A lysine lies just beyond two acidic residues of a helix, setting opposite charges side by side on the target, a DUF2093 domain-containing protein from Hyphomicrobiales. The site also takes in a strand and neighboring loops. The binder is an antibody Fv. Every structure and binding outcome described here comes from computational prediction rather than measurement.

Target sequence: MNRFEGPGAKEARIRYLDGDFQVASPGSFVRCAVTGESIPLDELKYWSVARQEAYVSATVSLAREIESNPAMRKR

Starting design: VH: EVQLVESGGGLVQPGGSLRLSCAASGFTSDIYWMHWVRQAPGKGLEWVAKIRADDSNTYYADSVKGRFTISADTSKNTAYLQMNSLRAEDTAVYYCSRYGEGYDYLAFDYWGQGTLVTVSS VL: DIQMTQSPSSLSASVGDRVTITCRASQDISDTLAWYQQKPGKAPKLLIYSTDNLESGVPSRFSGSRSGTDFTLTISSLQPEDFATYYCQQGNTFRYITFGQGTKVEIK

Here is the predicted structure of the unmutated complex.
Amino acid sequence: MNRFEGPGAKEARIRYLDGDFQVASPGSFVRCAVTGESIPLDELKYWSVARQEAYVSATVSLAREIESNPAMRKR
Amino acid sequence: EVQLVESGGGLVQPGGSLRLSCAASGFTSDIYWMHWVRQAPGKGLEWVAKIRADDSNTYYADSVKGRFTISADTSKNTAYLQMNSLRAEDTAVYYCSRYGEGYDYLAFDYWGQGTLVTVSS
Amino acid sequence: DIQMTQSPSSLSASVGDRVTITCRASQDISDTLAWYQQKPGKAPKLLIYSTDNLESGVPSRFSGSRSGTDFTLTISSLQPEDFATYYCQQGNTFRYITFGQGTKVEIK
Repeated sequence: MNRFEGPGAKEARIRYLDGDFQVASPGSFVRCAVTGESIPLDELKYWSVARQEAYVSATVSLAREIESNPAMRKR
Repeated sequence: EVQLVESGGGLVQPGGSLRLSCAASGFTSDIYWMHWVRQAPGKGLEWVAKIRADDSNTYYADSVKGRFTISADTSKNTAYLQMNSLRAEDTAVYYCSRYGEGYDYLAFDYWGQGTLVTVSS
Repeated sequence: DIQMTQSPSSLSASVGDRVTITCRASQDISDTLAWYQQKPGKAPKLLIYSTDNLESGVPSRFSGSRSGTDFTLTISSLQPEDFATYYCQQGNTFRYITFGQGTKVEIK
């Protein structure tokens, strides 16, 4: 099978772990769950294990955490 | 042309220290992960450590955790492996290597020629 | 850690033989398995990535396949330059990378 243009253009499926992640389906990027931006796996730094989501930045990750935690939200 | 050149190997006593260098050239402006992989004489390959050169994020095999430290100097395009509390089982050829272009390979596509570390009393 | 168990540890074969080397993962690793060739005194050379993709410049006599957690490297017609040691490698988890113990292919 020739994957000459394969995984380089394909979204990965990732199982996020504490301090790690596992490849469920190979690919070169994931998408930020908040912004929809593509995140190359080499640049992936921020994710939630509980939500199984990736984030483009620390700021986006924190905002998503606050949004998802009722104890941290204000009206 | 992409090149990886290891240096700093030698003979050292148990409990001693040694610092290895891996000079990279020919890589473009990509963010990359640099790895160390070692091979004891007559034995197989063992992954040792990795670093993301741009932010010094690091990971280690359990066999070296707490004794070895990987670091990088982006301005010199060089990764380092500081090896402390050396043991006889650390005797090996040490290769630096990189994962293939794009994370989708999940494989080591570039290797240096290796530098020999001998830990012997 | 994910353990990679390679078999056989060595084999003897003649030029033209079909050679099969297997590697078993201790857990599911999807397709994230690579094969390397290493000749004495040389660094390893990548042959196959992601189970069945040949690296550029690798002869088509090399192929890879998977059944569950069992992975196979096949050399369809062994050539003189193929006498070497072969390693599998998993990169399924980001933090840890594991190699099989190697299979030495020798001339009969």

Binder residues carry the prefix HC (heavy chain) or LC (light chain), and unprefixed residues belong to the target. Numbering is sequential along each chain and follows no antibody scheme.

In the starting design, HC Asp55 forms a salt bridge with the lysine, Lys45, while HC Arg52 hydrogen bonds to the Asp42 backbone. LC Asn92 and LC Phe94 pair backbone to backbone with the strand, at Val23 and Phe21 respectively. Each variant is made from, and compared with, the best design so far, called the template.

## Variant 1: HC R52E

The HC R52E variant is predicted to bind the target worse than the template. HC Arg52 bonds to the Asp42 backbone and rests against Glu43 and Lys45, despite sharing the lysine's charge. The variant cannot be placed reliably, so its contacts are unknown. Glutamate might complement Lys45, but it cannot donate that hydrogen bond and may be repelled by Asp42 and Glu43.

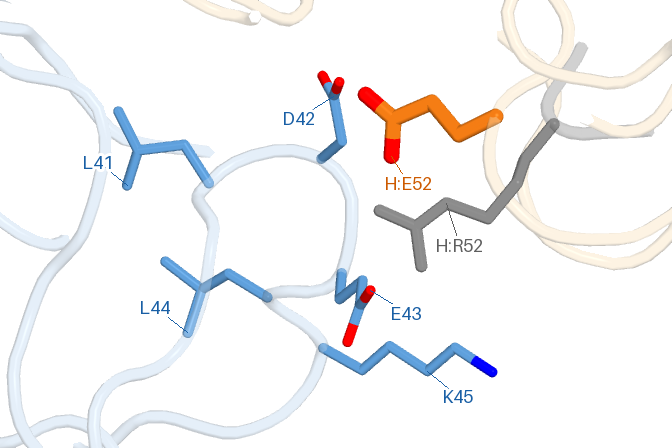
HC R52E is laid onto the template's pose near Asp42, Glu43 and Lys45, with the old side chain gray, the new one orange and target residues blue. In every panel, a dashed line is a polar contact in that particular model; the text follows the consensus of the predictions, so the two can differ.

## Variant 2: LC G91I

When LC G91I is introduced into the template, modeled binding is weakened. LC Gly91 has no stable target contact, and the variant yields no trustworthy pose. A branched side chain may disturb CDR-L3 in this setting, but the contacts offer no explanation.

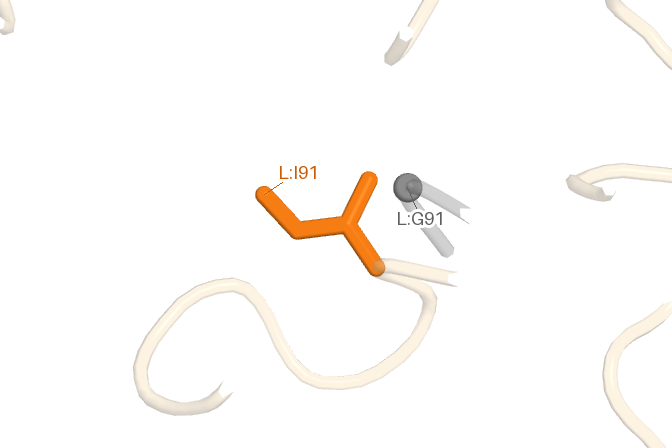
LC G91I is shown with no target residue close enough to draw.

## Variant 3: HC Y103Q

Predicted affinity for the HC Y103Q variant stays about the same. HC Tyr103 lies against Phe21, Leu41 and Asp42, whereas the glutamine only grazes Gly27. The ring therefore seems to add little net benefit despite its contacts. The starting design remains the template.

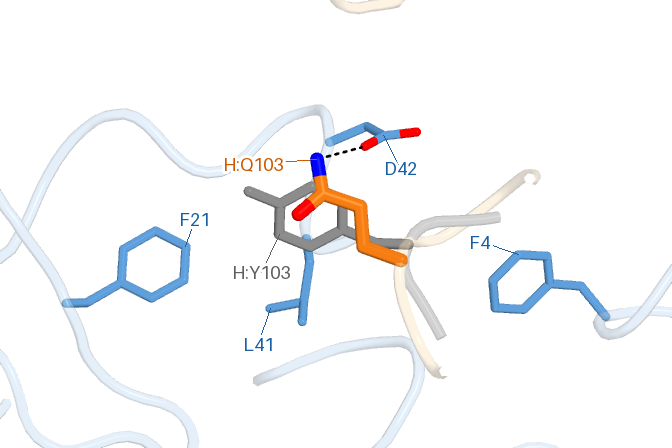
HC Y103Q is shown near Phe4, Phe21, Leu41 and Asp42.

## Variant 4: HC Y99F+G102Y+D109A + LC R95H

The combination HC Y99F+G102Y+D109A + LC R95H registers a rise in computed affinity. HC Tyr102 reaches Arg3, where the glycine had no stable contact. HC positions 99 and 109 make no lasting target contact before or after, and LC His95 keeps the arginine's backbone hydrogen bond and packing with Asp20.

The pose also shifts. HC Asp54 gains a salt bridge with Lys45, HC Tyr103 meets Gly8 and HC Tyr105 meets Ser28, while LC Thr93 leaves Gln22 and LC Phe94 loses its backbone bond to Asp20. The added ring and salt bridge plausibly help, although no single edit can be credited. This variant becomes the template.

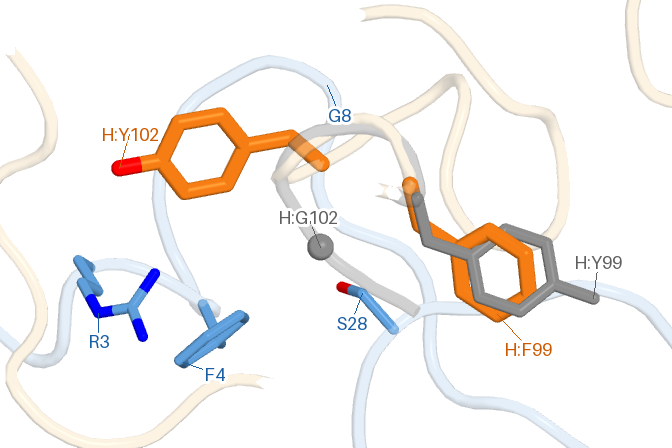
HC G102Y+Y99F is shown near Arg3, Phe4, Gly8 and Ser28, with the old binder laid onto the new pose.

## Variant 5: HC R52Y

The computed verdict on HC R52Y is essentially unchanged binding. HC Arg52 bonds to the backbones of Asp42 and Leu44, whereas the tyrosine leans on Asp42 and Glu43. The pose moves, giving up contacts that include the HC Asp54 salt bridge but adding others through LC Thr93 and LC Phe94. Gains and losses may cancel, and the edit is not kept.

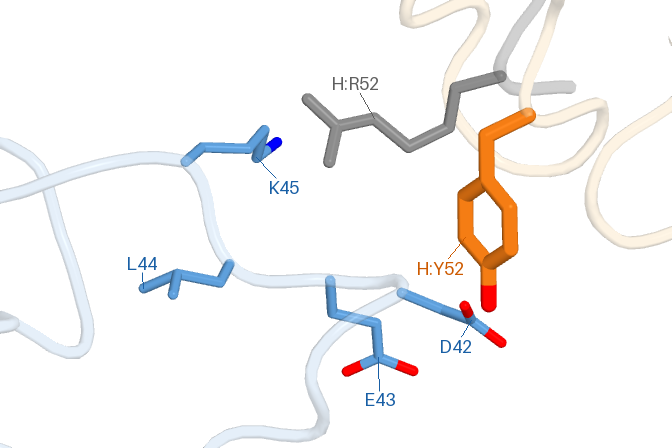
HC R52Y is shown beside Asp42, Glu43, Leu44 and Lys45.

## Variant 6: HC I31L+N57T+Y102E + LC S30I

With HC I31L+N57T+Y102E + LC S30I in place, the binder is expected to underperform the template. HC Leu31 loses the contact with Glu43, HC Glu102 loses that with Arg3, and HC Thr57 gains only a glancing touch on Lys45. LC Ile30 trades a hydrogen bond to the Ala24 backbone for wider packing from Val23 to Pro26. The HC Asp54 salt bridge also goes. These losses seem to outweigh new contacts at Asp42 and Glu43, but the responsible edit is not isolated.

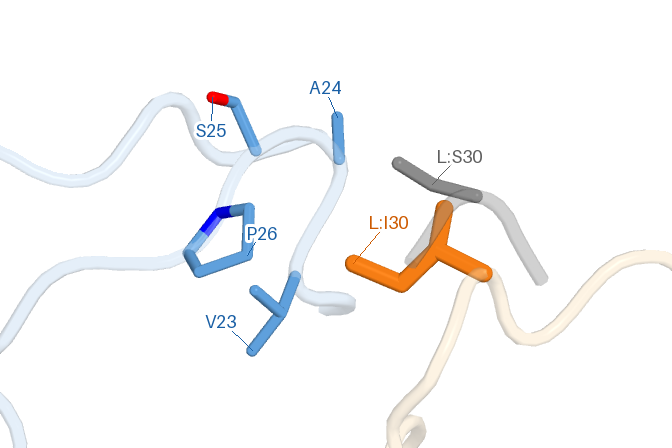
LC S30I is shown along Val23, Ala24, Ser25 and Pro26.

## Variant 7: HC E101N

The HC E101N variant probably binds worse, according to the prediction. HC Glu101 only brushes Ser28, and the asparagine only brushes Arg3. The larger change lies elsewhere: HC Arg52 leaves Leu44 and Lys45 for Glu43, HC Trp33 bonds to the Asp42 backbone, and HC Asp54 loses its salt bridge. The glutamate may thus support the interface indirectly.

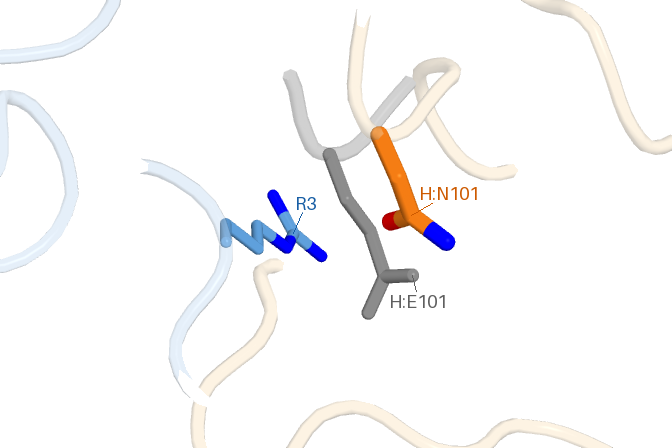
HC E101N is shown near Arg3.

## Variant 8: HC Y32S

Introducing HC Y32S into the template weakens predicted binding. HC Tyr32 makes marginal contact with Asp42, and the serine forms a hydrogen bond to it. That gain does not account for the result. The ring may help to hold the heavy-chain loops in shape.

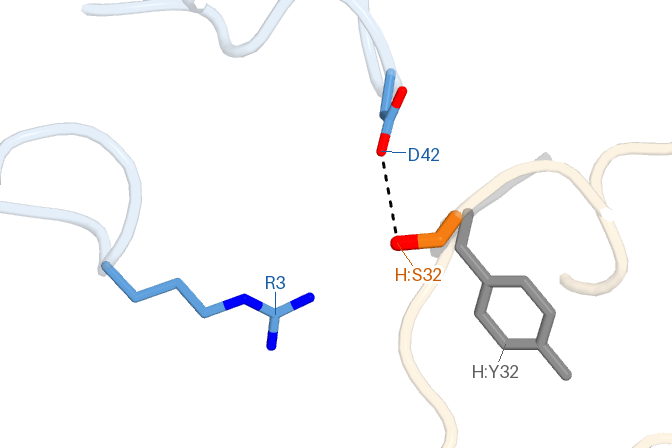
HC Y32S is shown with Arg3 and Asp42.

## Variant 9: LC Q27E

Predicted affinity for the LC Q27E variant goes down. Both side chains just reach Gln22, so the contacts leave the decline unexplained. Added negative charge may be unwelcome near a strand that carries Asp20.

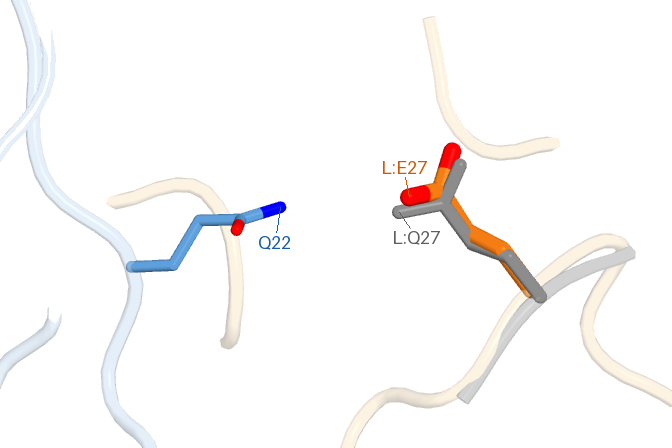
LC Q27E is shown next to Gln22.

## Variant 10: LC S50G

LC S50G registers a large drop in computed affinity. LC Ser50 sits against Pro26, and with glycine there the complex has no dependable pose. Removing the side chain probably takes away a small, close-fitting surface for the proline ring and may also loosen CDR-L2.

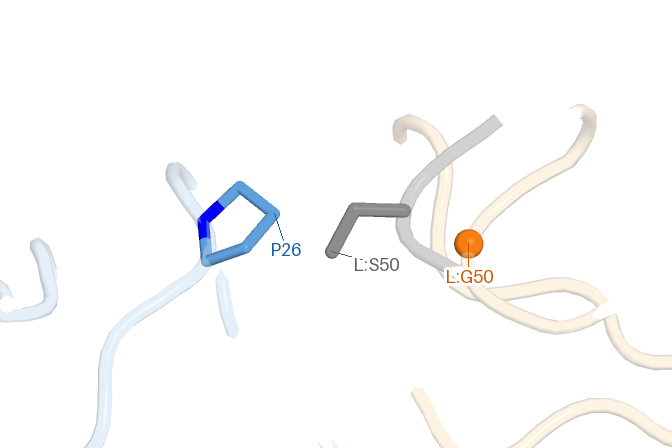
LC S50G is shown beside Pro26.

## Variant 11: HC I31L

The modeled verdict on HC I31L alone is reduced binding. HC Ile31 rests on Glu43, whereas leucine only skims Asp42 and Glu43. The rearrangement of variant 7 recurs, again costing the HC Arg52 bond to Leu44 and the HC Asp54 salt bridge. Because the two side chains are isomers, the position of the branch appears to matter. This edit may also explain part of the decline in variant 6.

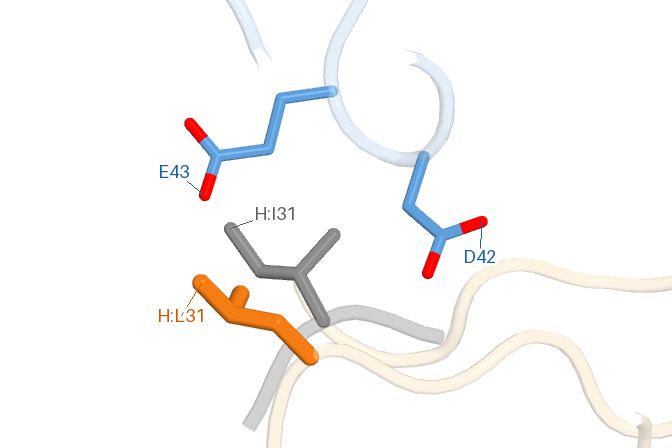
HC I31L is shown with Asp42 and Glu43.

## Variant 12: HC Y103S

With HC Y103S in place, the binder is predicted to outbind the template. Tyrosine and serine both lie against Gly8, so the contacts do not reveal why. A small residue may fit more easily against this target loop, consistent with the ring being dispensable in variant 3. The edit is carried forward into the template.

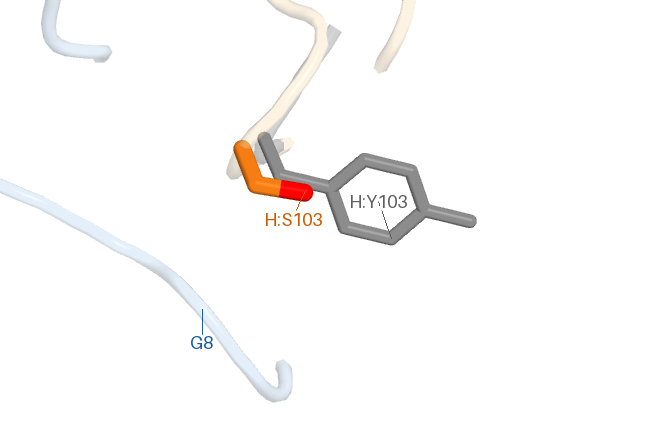
HC Y103S is shown next to Gly8.

## Variant 13: HC Y102E

The HC Y102E variant is expected to bind far worse. In the current template, HC Tyr102 hydrogen bonds to the backbones of Asn2 and Arg3 and lies against both, as well as Gly6 and Ala9. Glutamate holds no stable contact, and the HC Asp54 salt bridge is lost too. Despite the nearby Arg3, this position seems to need the shape and hydroxyl of tyrosine more than a negative charge.

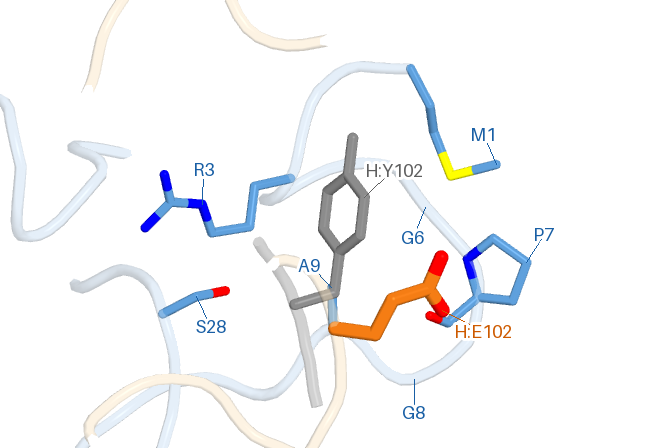
HC Y102E is shown near Arg3, Ser28 and the loop from Gly6 to Ala9.

## Variant 14: HC R52E+E101D+Y102F + LC F94M

When HC R52E+E101D+Y102F + LC F94M is introduced, modeled binding is greatly weakened. No reliable pose emerges. The edits remove the hydrogen bond donors in the side chains of HC Arg52 and HC Tyr102, shorten HC Glu101 near Ser28, and replace the LC Phe94 ring that meets Phe21. HC R52E is unfavorable alone in variant 1 and may contribute here, but the effects cannot be separated.

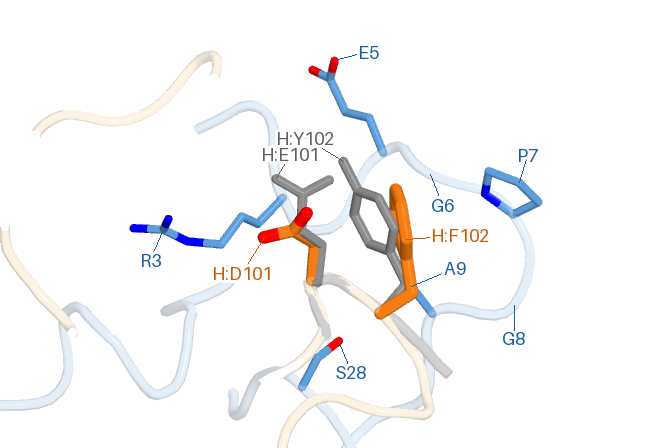
HC Y102F+E101D is laid onto the template's pose near Arg3, Ser28 and the stretch from Glu5 to Ala9.

## Variant 15: LC G91I

Predicted affinity for LC G91I on the current template goes up sharply. Glycine and isoleucine alike scarcely reach Val23, but their neighbors change. LC Thr93 gains a hydrogen bond to Asp20 and contact with Gln22, and LC Phe94 regains its backbone bond to Asp20. Meanwhile LC Thr32 leaves Pro26, and LC Asn92 loses a bond to the Val23 backbone while keeping its main-chain pairing.

Isoleucine may brace CDR-L3 against the strand. Since the same edit is unfavorable in variant 2, the benefit apparently depends on the edits adopted in between. This variant becomes the template.

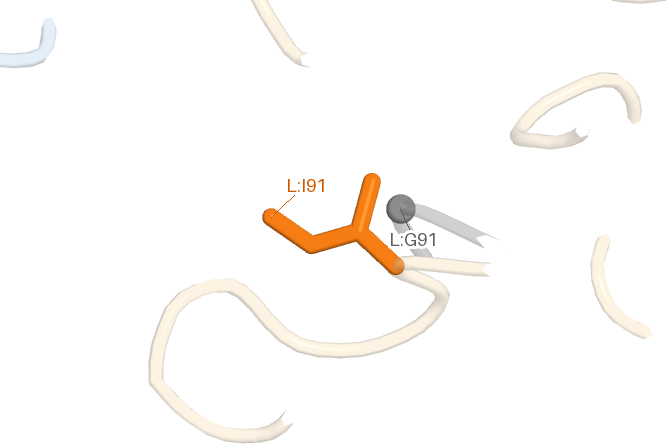
LC G91I is shown with no target residue within drawing range.

## Variant 16: HC Y102W + LC D31L+S50N+I91R

The combination HC Y102W + LC D31L+S50N+I91R registers a steep fall in computed affinity. HC Tyr102 here covers Gly6, Pro7 and Ala9, whereas tryptophan only grazes Asn2 and Arg3. LC positions 31 and 50 keep their contact with Pro26, and LC Arg91 loses the faint touch on Val23. HC Ser103 also leaves Gly8, and the HC Asp54 salt bridge breaks. The larger ring or the new arginine may displace the loops, but neither is tested alone.

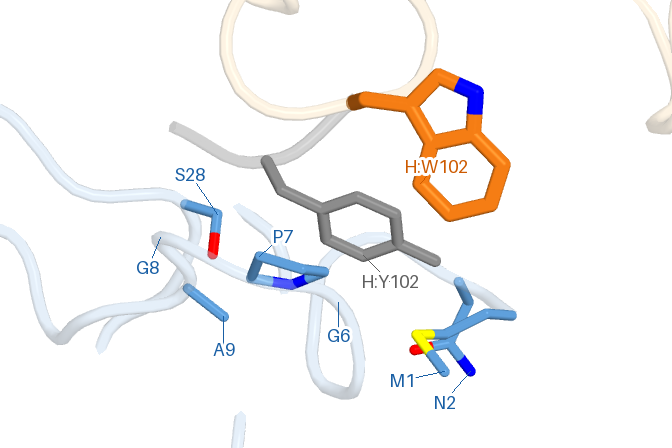
HC Y102W is shown near Asn2, Ser28 and the loop from Gly6 to Ala9.

## Final design

The best design overall is variant 15, which carries HC Y99F+G102Y+Y103S+D109A + LC G91I+R95H. It is predicted to bind far better than the starting design, and its interface is modeled with confidence.

Final sequence: VH: EVQLVESGGGLVQPGGSLRLSCAASGFTSDIYWMHWVRQAPGKGLEWVAKIRADDSNTYYADSVKGRFTISADTSKNTAYLQMNSLRAEDTAVYYCSRFGEYSDYLAFAYWGQGTLVTVSS VL: DIQMTQSPSSLSASVGDRVTITCRASQDISDTLAWYQQKPGKAPKLLIYSTDNLESGVPSRFSGSRSGTDFTLTISSLQPEDFATYYCQQINTFHYITFGQGTKVEIK

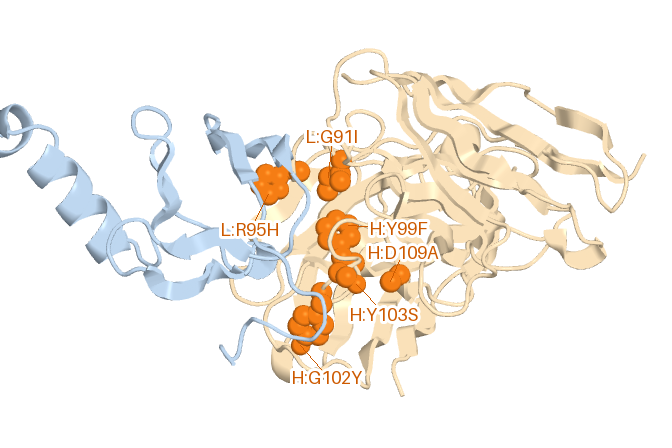
The whole final complex is shown with the target pale blue, the binder pale orange and side chains that differ from the start as orange spheres.

## What the predictions favor

At the helix and Lys45, the predictions favor HC Asp54 and HC Asp55 as acidic partners for the lysine, HC Arg52 as a donor to the Asp42 and Leu44 backbones, and β-branched HC Ile31 on Glu43. Tyrosine is tolerated at HC position 52. The aromatic HC Trp33 and HC Tyr105 cover Asp42. At the loop from Gly6 to Ala9, the preferred pair is HC Tyr102 and the small HC Ser103.

Along the strand, LC residues 92 to 95 supply hydrogen bonds, largely through their backbone, and LC Phe94 adds hydrophobic contact with Phe21 and Leu41. LC Ile91 is favored beside them, though only in the later template. Pro26 is met by LC Asp31, LC Ser50 and HC Leu106.

The predictions argue against glutamate at HC positions 52 and 102 or LC position 27, glycine at LC position 50, and leucine at HC position 31. They also favor keeping HC Tyr32 and HC Glu101, even though both hardly contact the target.